Scientist: What surface does this nanobody cover?

Colleague: A patch on a CENP-V/GFA domain-containing protein from Dothideomycetes. It is made largely of loops, with some helix and strand, and mixes charged side chains with hydrophobic ones. Every structure and effect we discuss is predicted, with no binding measurements behind it.

Scientist: Here is the target sequence: MSTYKGVCHCKHHQWEVTLNDEQSKHILCHCDTCKILGGGAFTMNQIIPKSALKITQGGEPSKYTYKGDSGNSVDCYYCPHCTTHIYHHQQVMGPDTIILRTSLLPEGRKNFDVGAEIYGKDKMKWEKEVAHTFDVLPPQ

And the starting nanobody: QLQLVESGGGLVQAGGSMRLSCAASRNIKTYTMGWHRQAPGKQRELVAKIEYRKIKYADSVKGRFTISRDNTKNTVYLQMNSLKVEDTAVYYCAAFDYVWQVYYWGQGTQVTVSS

Modelled complex:
Amino acid sequence: MSTYKGVCHCKHHQWEVTLNDEQSKHILCHCDTCKILGGGAFTMNQIIPKSALKITQGGEPSKYTYKGDSGNSVDCYYCPHCTTHIYHHQQVMGPDTIILRTSLLPEGRKNFDVGAEIYGKDKMKWEKEVAHTFDVLPPQ
Amino acid sequence: QLQLVESGGGLVQAGGSMRLSCAASRNIKTYTMGWHRQAPGKQRELVAKIEYRKIKYADSVKGRFTISRDNTKNTVYLQMNSLKVEDTAVYYCAAFDYVWQVYYWGQGTQVTVSS
Repeated sequence: MSTYKGVCHCKHHQWEVTLNDEQSKHILCHCDTCKILGGGAFTMNQIIPKSALKITQGGEPSKYTYKGDSGNSVDCYYCPHCTTHIYHHQQVMGPDTIILRTSLLPEGRKNFDVGAEIYGKDKMKWEKEVAHTFDVLPPQ
Repeated sequence: QLQLVESGGGLVQAGGSMRLSCAASRNIKTYTMGWHRQAPGKQRELVAKIEYRKIKYADSVKGRFTISRDNTKNTVYLQMNSLKVEDTAVYYCAAFDYVWQVYYWGQGTQVTVSS
């Protein structure tokens, strides 16, 4: 288990996350929603227990809620001062699981490998495969 | 559920060779596949794994063991050469899913290396 620090662009929100070795990797999500919300070709994420994340400065982030393809809610948590998207919670994954933006961990940006790519059906044609790529999600 | 079944274990003399096989109940292309072992009184340890396009070996087996996979047969192999008594253990096949963080384990196969 390793503890990583995270910080938003303006540094108002700061957090710590505790990850095991297998979680200390990026999952790249290529879905259209990630492109729209993130402004890039993909987002870099990890699926973790909510209890692994501790906000250490800035208090509770602001929330933006939308309905996913299934009609269930997705709550996006962001810094209202700099718009940095910190994590999101999908109702379909239950109350105790979150999806953390691992690109906001300085150690993640510098040293994390890619463990998987999801929503590969939406990858841009100029992107190369860098890990096992799933059209949507692997089977549960 | 993904199911894994090991075979090929048994008794072998030191310096000998043995090949383990792991048959999977479904496609294994997207899993990290590997072999772990547990010697008596010790904790289970990684022996070898195939992670995407990378292969990793424990230092104690480098140069002697080779992991390979045949995705058309949904099978993973461990070729063990120049076997030593300290290689005696139960060998387990493993599959790991990075997205859901789930391990699947086989039942294990005993490898005994006699001097």

Numbering runs sequentially along each chain, without an antibody scheme. Does Lys49Gly, in the binder's CDR2 loop, weaken or strengthen binding?

Colleague: It weakens predicted binding. Lys49 only grazes target Glu22, and the mutant cannot be placed confidently. So faint a contact explains little, though glycine may loosen the backbone. The starting sequence remains our working design.

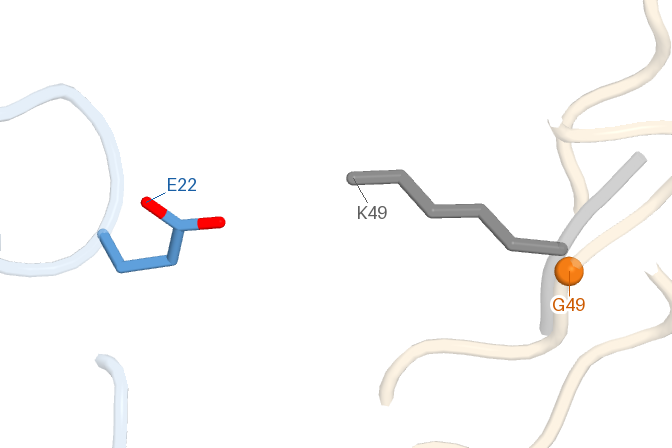
Lys49Gly beside target Glu22, with the old side chain gray, the new one orange and target residues blue. In every panel, a dashed line is a polar contact in that particular model; only those that persist from model to model count as bonds in the text.

Scientist: Is Tyr52Phe/Tyr98Phe, in CDR2 and CDR3, going to bind worse?

Colleague: No, about equally in the prediction, so both tyrosines stay. Phe52 loses the hydrogen bond to target Glu129 but still lies along Glu129 to His132. Phe98 loses hydrogen bonds to target Glu22 and Lys25 while adding contact with Ile27 and Ala116, and binder Arg26 reaches target Pro139. The hydroxyls seem dispensable, unless the added packing compensates.

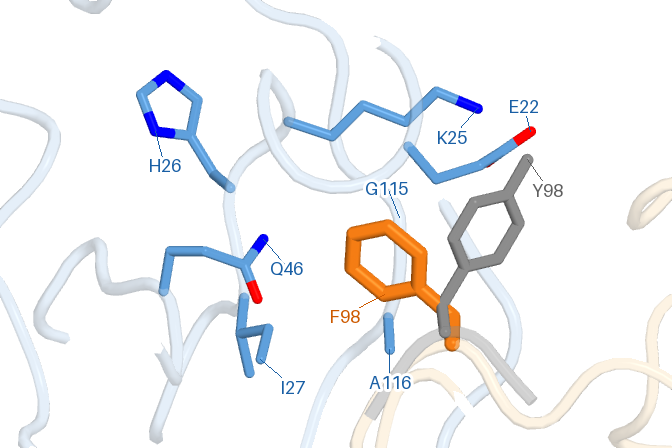
Tyr98Phe among target residues including Glu22, Lys25, Ile27 and Ala116.

Scientist: How would you categorise Gln101Lys, in CDR3?

Colleague: As predicted to reduce affinity, so it is dropped. Gln101 rests against Gln23 in a target helix, and with lysine no reliable bound arrangement emerges. A positive charge may be unwelcome there.

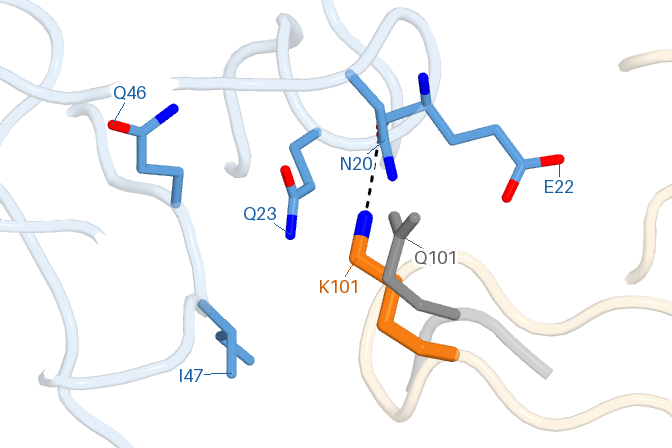
Gln101Lys near target Glu22, Gln23 and Gln46.

Scientist: What is your best estimate for Lys29Ser, in CDR1?

Colleague: It preserves binding, by this estimate. Lys29 brushes target His132, and Ser29 makes a backbone hydrogen bond to it. That brings no evident benefit, and lysine stays.

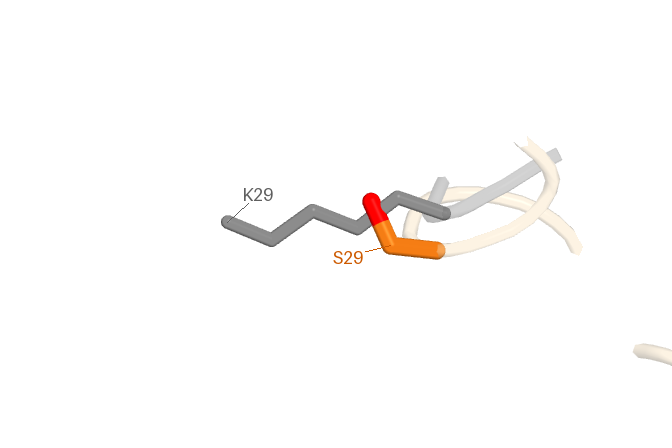
Lys29Ser, with no target residue close enough to be drawn.

Scientist: Is binding lost with Phe96His, in CDR3?

Colleague: No, it is predicted to be preserved. Phe96 lies against target Glu22, which histidine hardly reaches. Meanwhile binder Tyr98 trades its hydrogen bond to target Lys25 for one to the Glu22 backbone and gains contact with Ile27. These shifts may cancel, and the replacement is not kept.

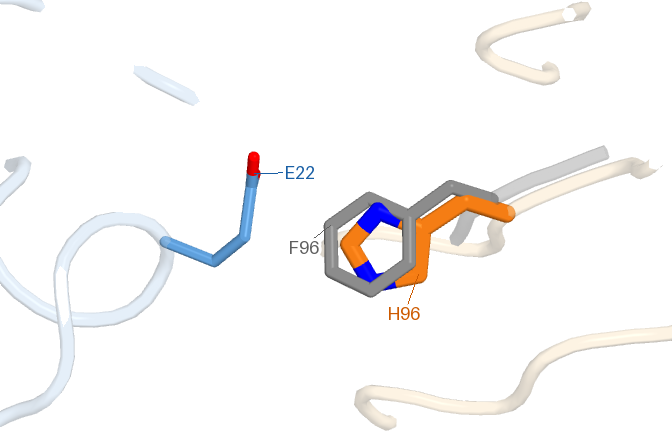
Phe96His beside target Glu22.

Scientist: Does Tyr52Trp cost us anything?

Colleague: No cost; modelled binding holds, and the working design is unchanged. Tryptophan covers the same target loop, Glu129 to His132, without the hydrogen bonds to either end, suggesting that ring packing matters more. Binder Tyr98 also shifts, bonding to the backbones of target Glu22 and Lys25 in place of the Lys25 side chain, and touching Ile27.

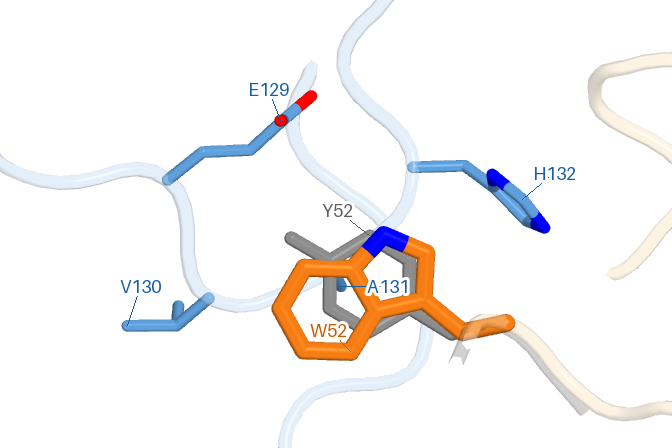
Tyr52Trp along target Glu129, Val130, Ala131 and His132.

Scientist: Does Tyr104His, in CDR3, weaken or strengthen binding?

Colleague: Neither; predicted binding is steady. Tyr104 only skims target Gln140 and histidine makes no lasting contact, so there is probably little to lose. Tyrosine stays.

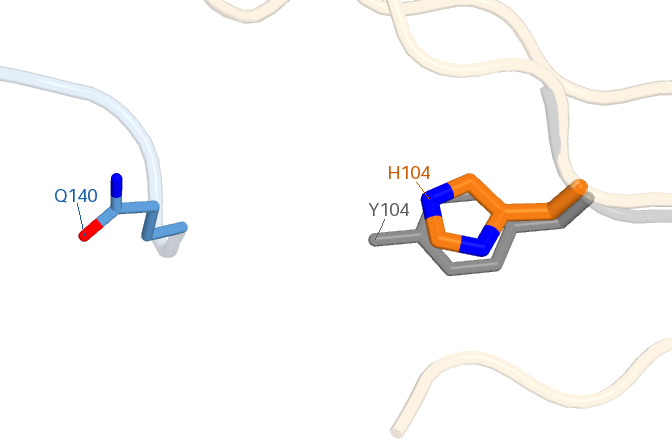
Tyr104His near target Gln140.

Scientist: Is the Tyr52Met mutant going to bind worse?

Colleague: Yes, far worse by prediction, and it is discarded. Tyrosine lies along target Glu129 to His132, whereas the mutant has no dependable placement. Methionine is hydrophobic but flexible, and presumably cannot supply the broad, flat face of a ring.

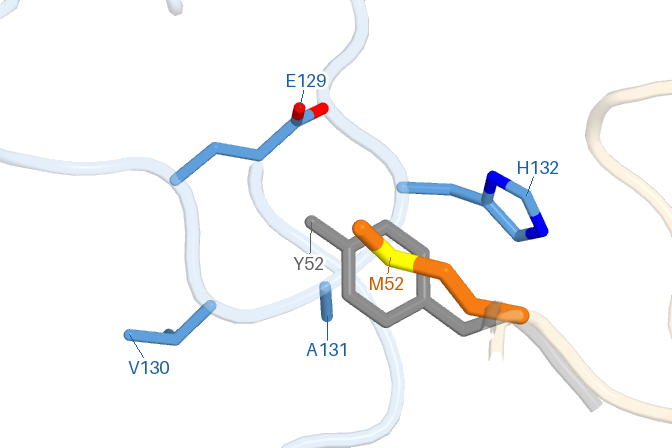
Tyr52Met beside target Glu129 to His132.

Scientist: And Tyr52His: affinity-enhancing, reducing or neutral?

Colleague: Strongly affinity-reducing, as computed, with no convincing complex, so Tyr52 stays. Histidine is aromatic, but smaller and more polar than phenylalanine or tryptophan. I infer that this target loop needs a large, mostly hydrophobic ring against it.

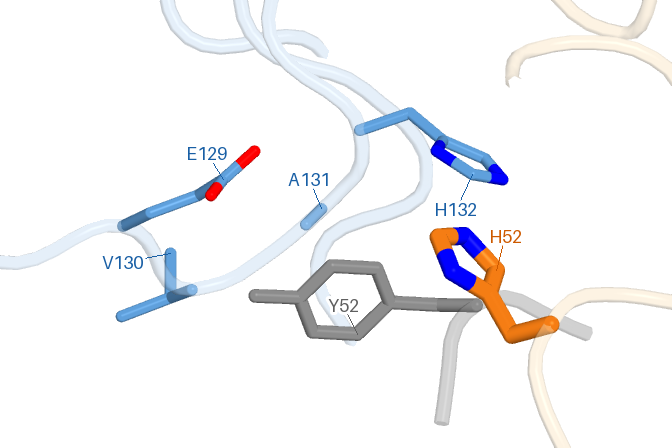
Tyr52His beside target Glu129 to His132.

Scientist: Could you estimate the effect of Trp100Leu/Val102Ile, both in CDR3?

Colleague: It greatly weakens predicted binding and is set aside. Trp100 contacts target Met93, Leu137, Pro138 and Gln140, and hydrogen-bonds to the backbones of Pro138 and Pro139. Val102 has no stable contact, and the mutant's position is uncertain. Losing the broad indole is the likelier cause, but the pair does not isolate it.

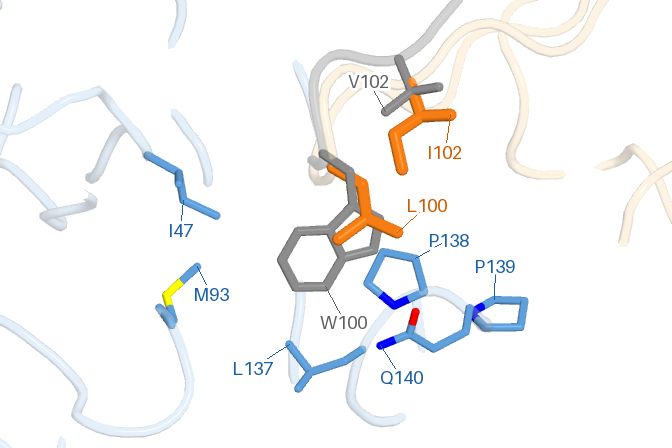
Trp100Leu/Val102Ile with target Ile47, Met93 and Leu137 to Gln140.

Scientist: Is binding lost with Glu51Pro, in CDR2?

Colleague: Yes, it is expected to decline, so glutamate stays. Glu51 forms a salt bridge with target Lys25, and the mutant finds no clear docking position. Proline removes the charge and constrains the backbone next to binder Tyr52, and either could matter.

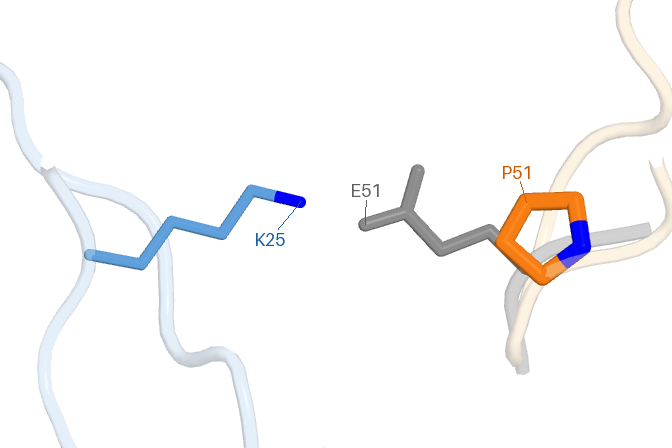
Glu51Pro beside target Lys25.

Scientist: Does Tyr98Pro/Gln101Leu cost us anything?

Colleague: No, it gains predicted binding and becomes the working design. Tyr98 hydrogen-bonds to target Glu22 and Lys25, whereas Pro98 nestles against Ala116, His132 and Phe134. Leu101 keeps the contact with target Gln23 and adds Glu22. Between them, binder Val99 gains target Ile118 and binder Trp100 gains target Ile47. The loop seems to settle onto more hydrophobic surface, though neither replacement can take the credit alone.

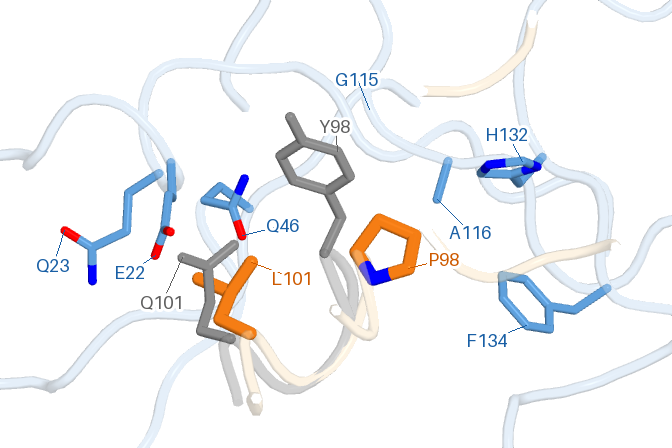
Tyr98Pro/Gln101Leu with target residues including Glu22, Gln23, Ala116, His132 and Phe134.

Scientist: Does Asp97Gln, also in CDR3, weaken or strengthen binding?

Colleague: It strengthens modelled binding and is carried forward. Both residues sit against target Pro138, but binder Trp100 recovers the hydrogen bond to the target's Pro139 backbone seen in the starting design. Removing a negative charge near backbone carbonyls may help the loop seat.

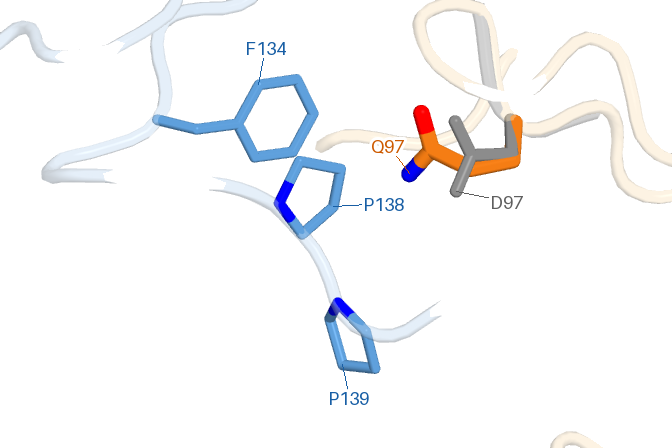
Asp97Gln near target Phe134, Pro138 and Pro139.

Scientist: Is Pro98Leu going to bind worse than that design?

Colleague: Yes, the prediction is worse, so proline stays. It fits against target Ala116 and His132, while leucine makes only glancing contact with Ile27, Gly115 and Ala116. Proline's compact, rigid shape probably matters more than hydrophobicity alone.

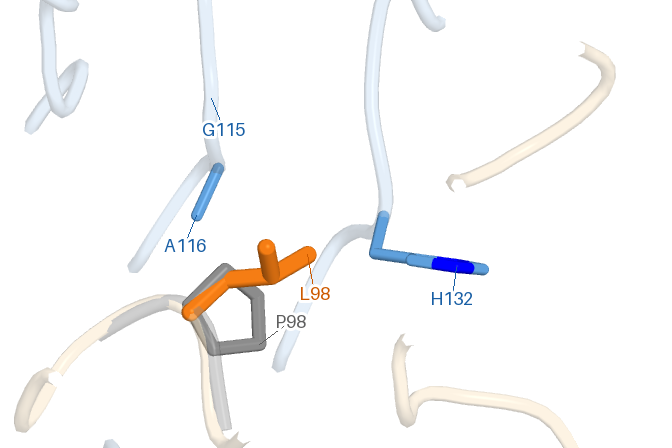
Pro98Leu with target Gly115, Ala116 and His132.

Scientist: Which category does Tyr104Ser fall into?

Colleague: Affinity-neutral, as computed, and it is not adopted. The marginal contact with target Gln140 disappears, as with histidine, which again suggests a peripheral position.

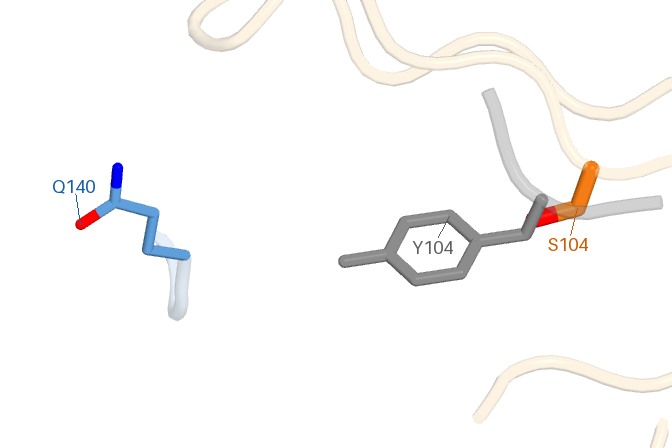
Tyr104Ser near target Gln140.

Scientist: Would you estimate that Phe96Leu strengthens, weakens or preserves binding?

Colleague: Strengthens, by this estimate, and it joins the working design. Leucine still lies against target Glu22, which now forms a salt bridge with binder Lys49. Against that, binder Glu51 comes close to the like-charged Glu22, binder Tyr103 loses a hydrogen bond to it, and binder Tyr52 loses its backbone bond to target His132. Leucine may leave room for the salt bridge while keeping packing that histidine gives up, although that comparison involves an earlier CDR3 sequence.

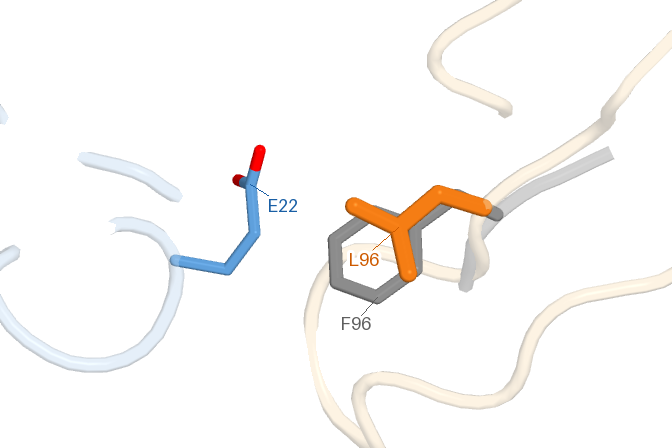
Phe96Leu beside target Glu22.

Scientist: Is binding lost with Gln97Asn/Leu101Gln?

Colleague: Yes, predicted binding declines, and neither replacement is kept. Asn97 exchanges packing against target Pro138 for a hydrogen bond to the Pro139 backbone. Gln101 touches target Glu22 and Gln23 as leucine does, but binder Pro98 loses target His132. The shorter side chain at 97, the more polar one at 101, or both may unsettle the loop.

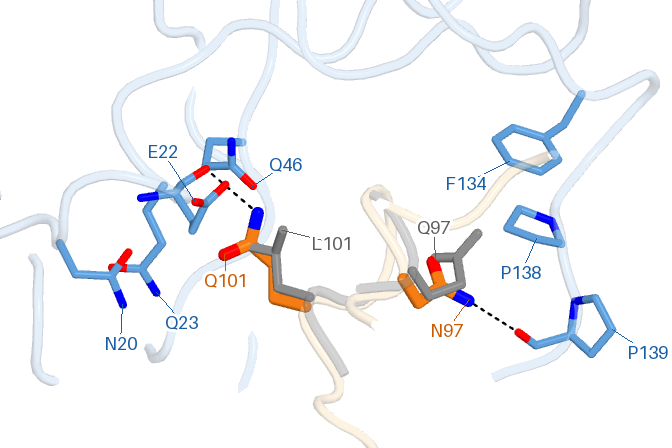
Gln97Asn/Leu101Gln with target residues including Glu22, Gln23, Pro138 and Pro139.

Scientist: Which design comes out best overall?

Colleague: The one carrying Phe96Leu/Asp97Gln/Tyr98Pro/Gln101Leu, all in CDR3. It is predicted to bind far better than the start, with a confidently modelled interface.

Its sequence is: QLQLVESGGGLVQAGGSMRLSCAASRNIKTYTMGWHRQAPGKQRELVAKIEYRKIKYADSVKGRFTISRDNTKNTVYLQMNSLKVEDTAVYYCAALQPVWLVYYWGQGTQVTVSS

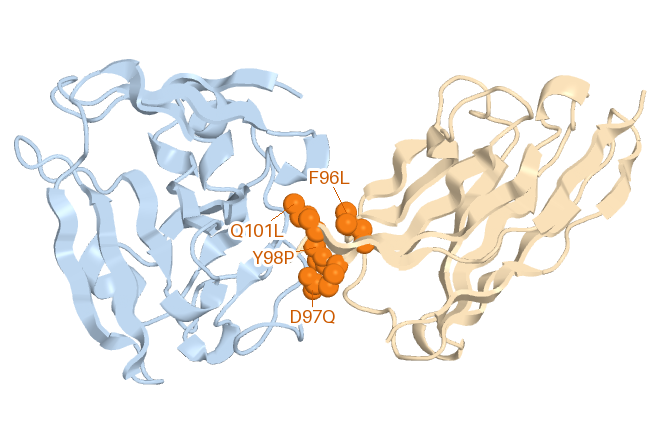
The whole final complex, with the target pale blue, the binder pale orange and side chains that differ from the start as orange spheres.

Scientist: So what does this target want from a binder?

Colleague: The predictions favor two aromatic anchors. One is a large ring at binder position 52, along target Glu129 to His132, where tyrosine, phenylalanine and tryptophan all appear to serve. The other is binder Trp100, reaching target Ile47, Met93 and the loop around Pro138.

They also favor an uncharged, mostly hydrophobic stretch of CDR3: Leu96 against target Glu22, Gln97 against Pro138, Pro98 against Ala116 and His132, Val99 against Ile118 and Phe134, and Leu101 against Glu22 and Gln23. Around it, binder Thr30 touches target His132 and Phe134, while binder Lys49, Glu51 and Lys54 form salt bridges with target Glu22, Lys25 and Asp113 respectively. Binder positions 29 and 104 look tolerant.

The predictions argue against methionine or histidine at 52, glycine at 49, proline at 51, leucine at 98 and lysine at 101, and against the pairs Trp100Leu/Val102Ile and Gln97Asn/Leu101Gln. On this surface they tend to favor close packing over additional hydrogen bonds.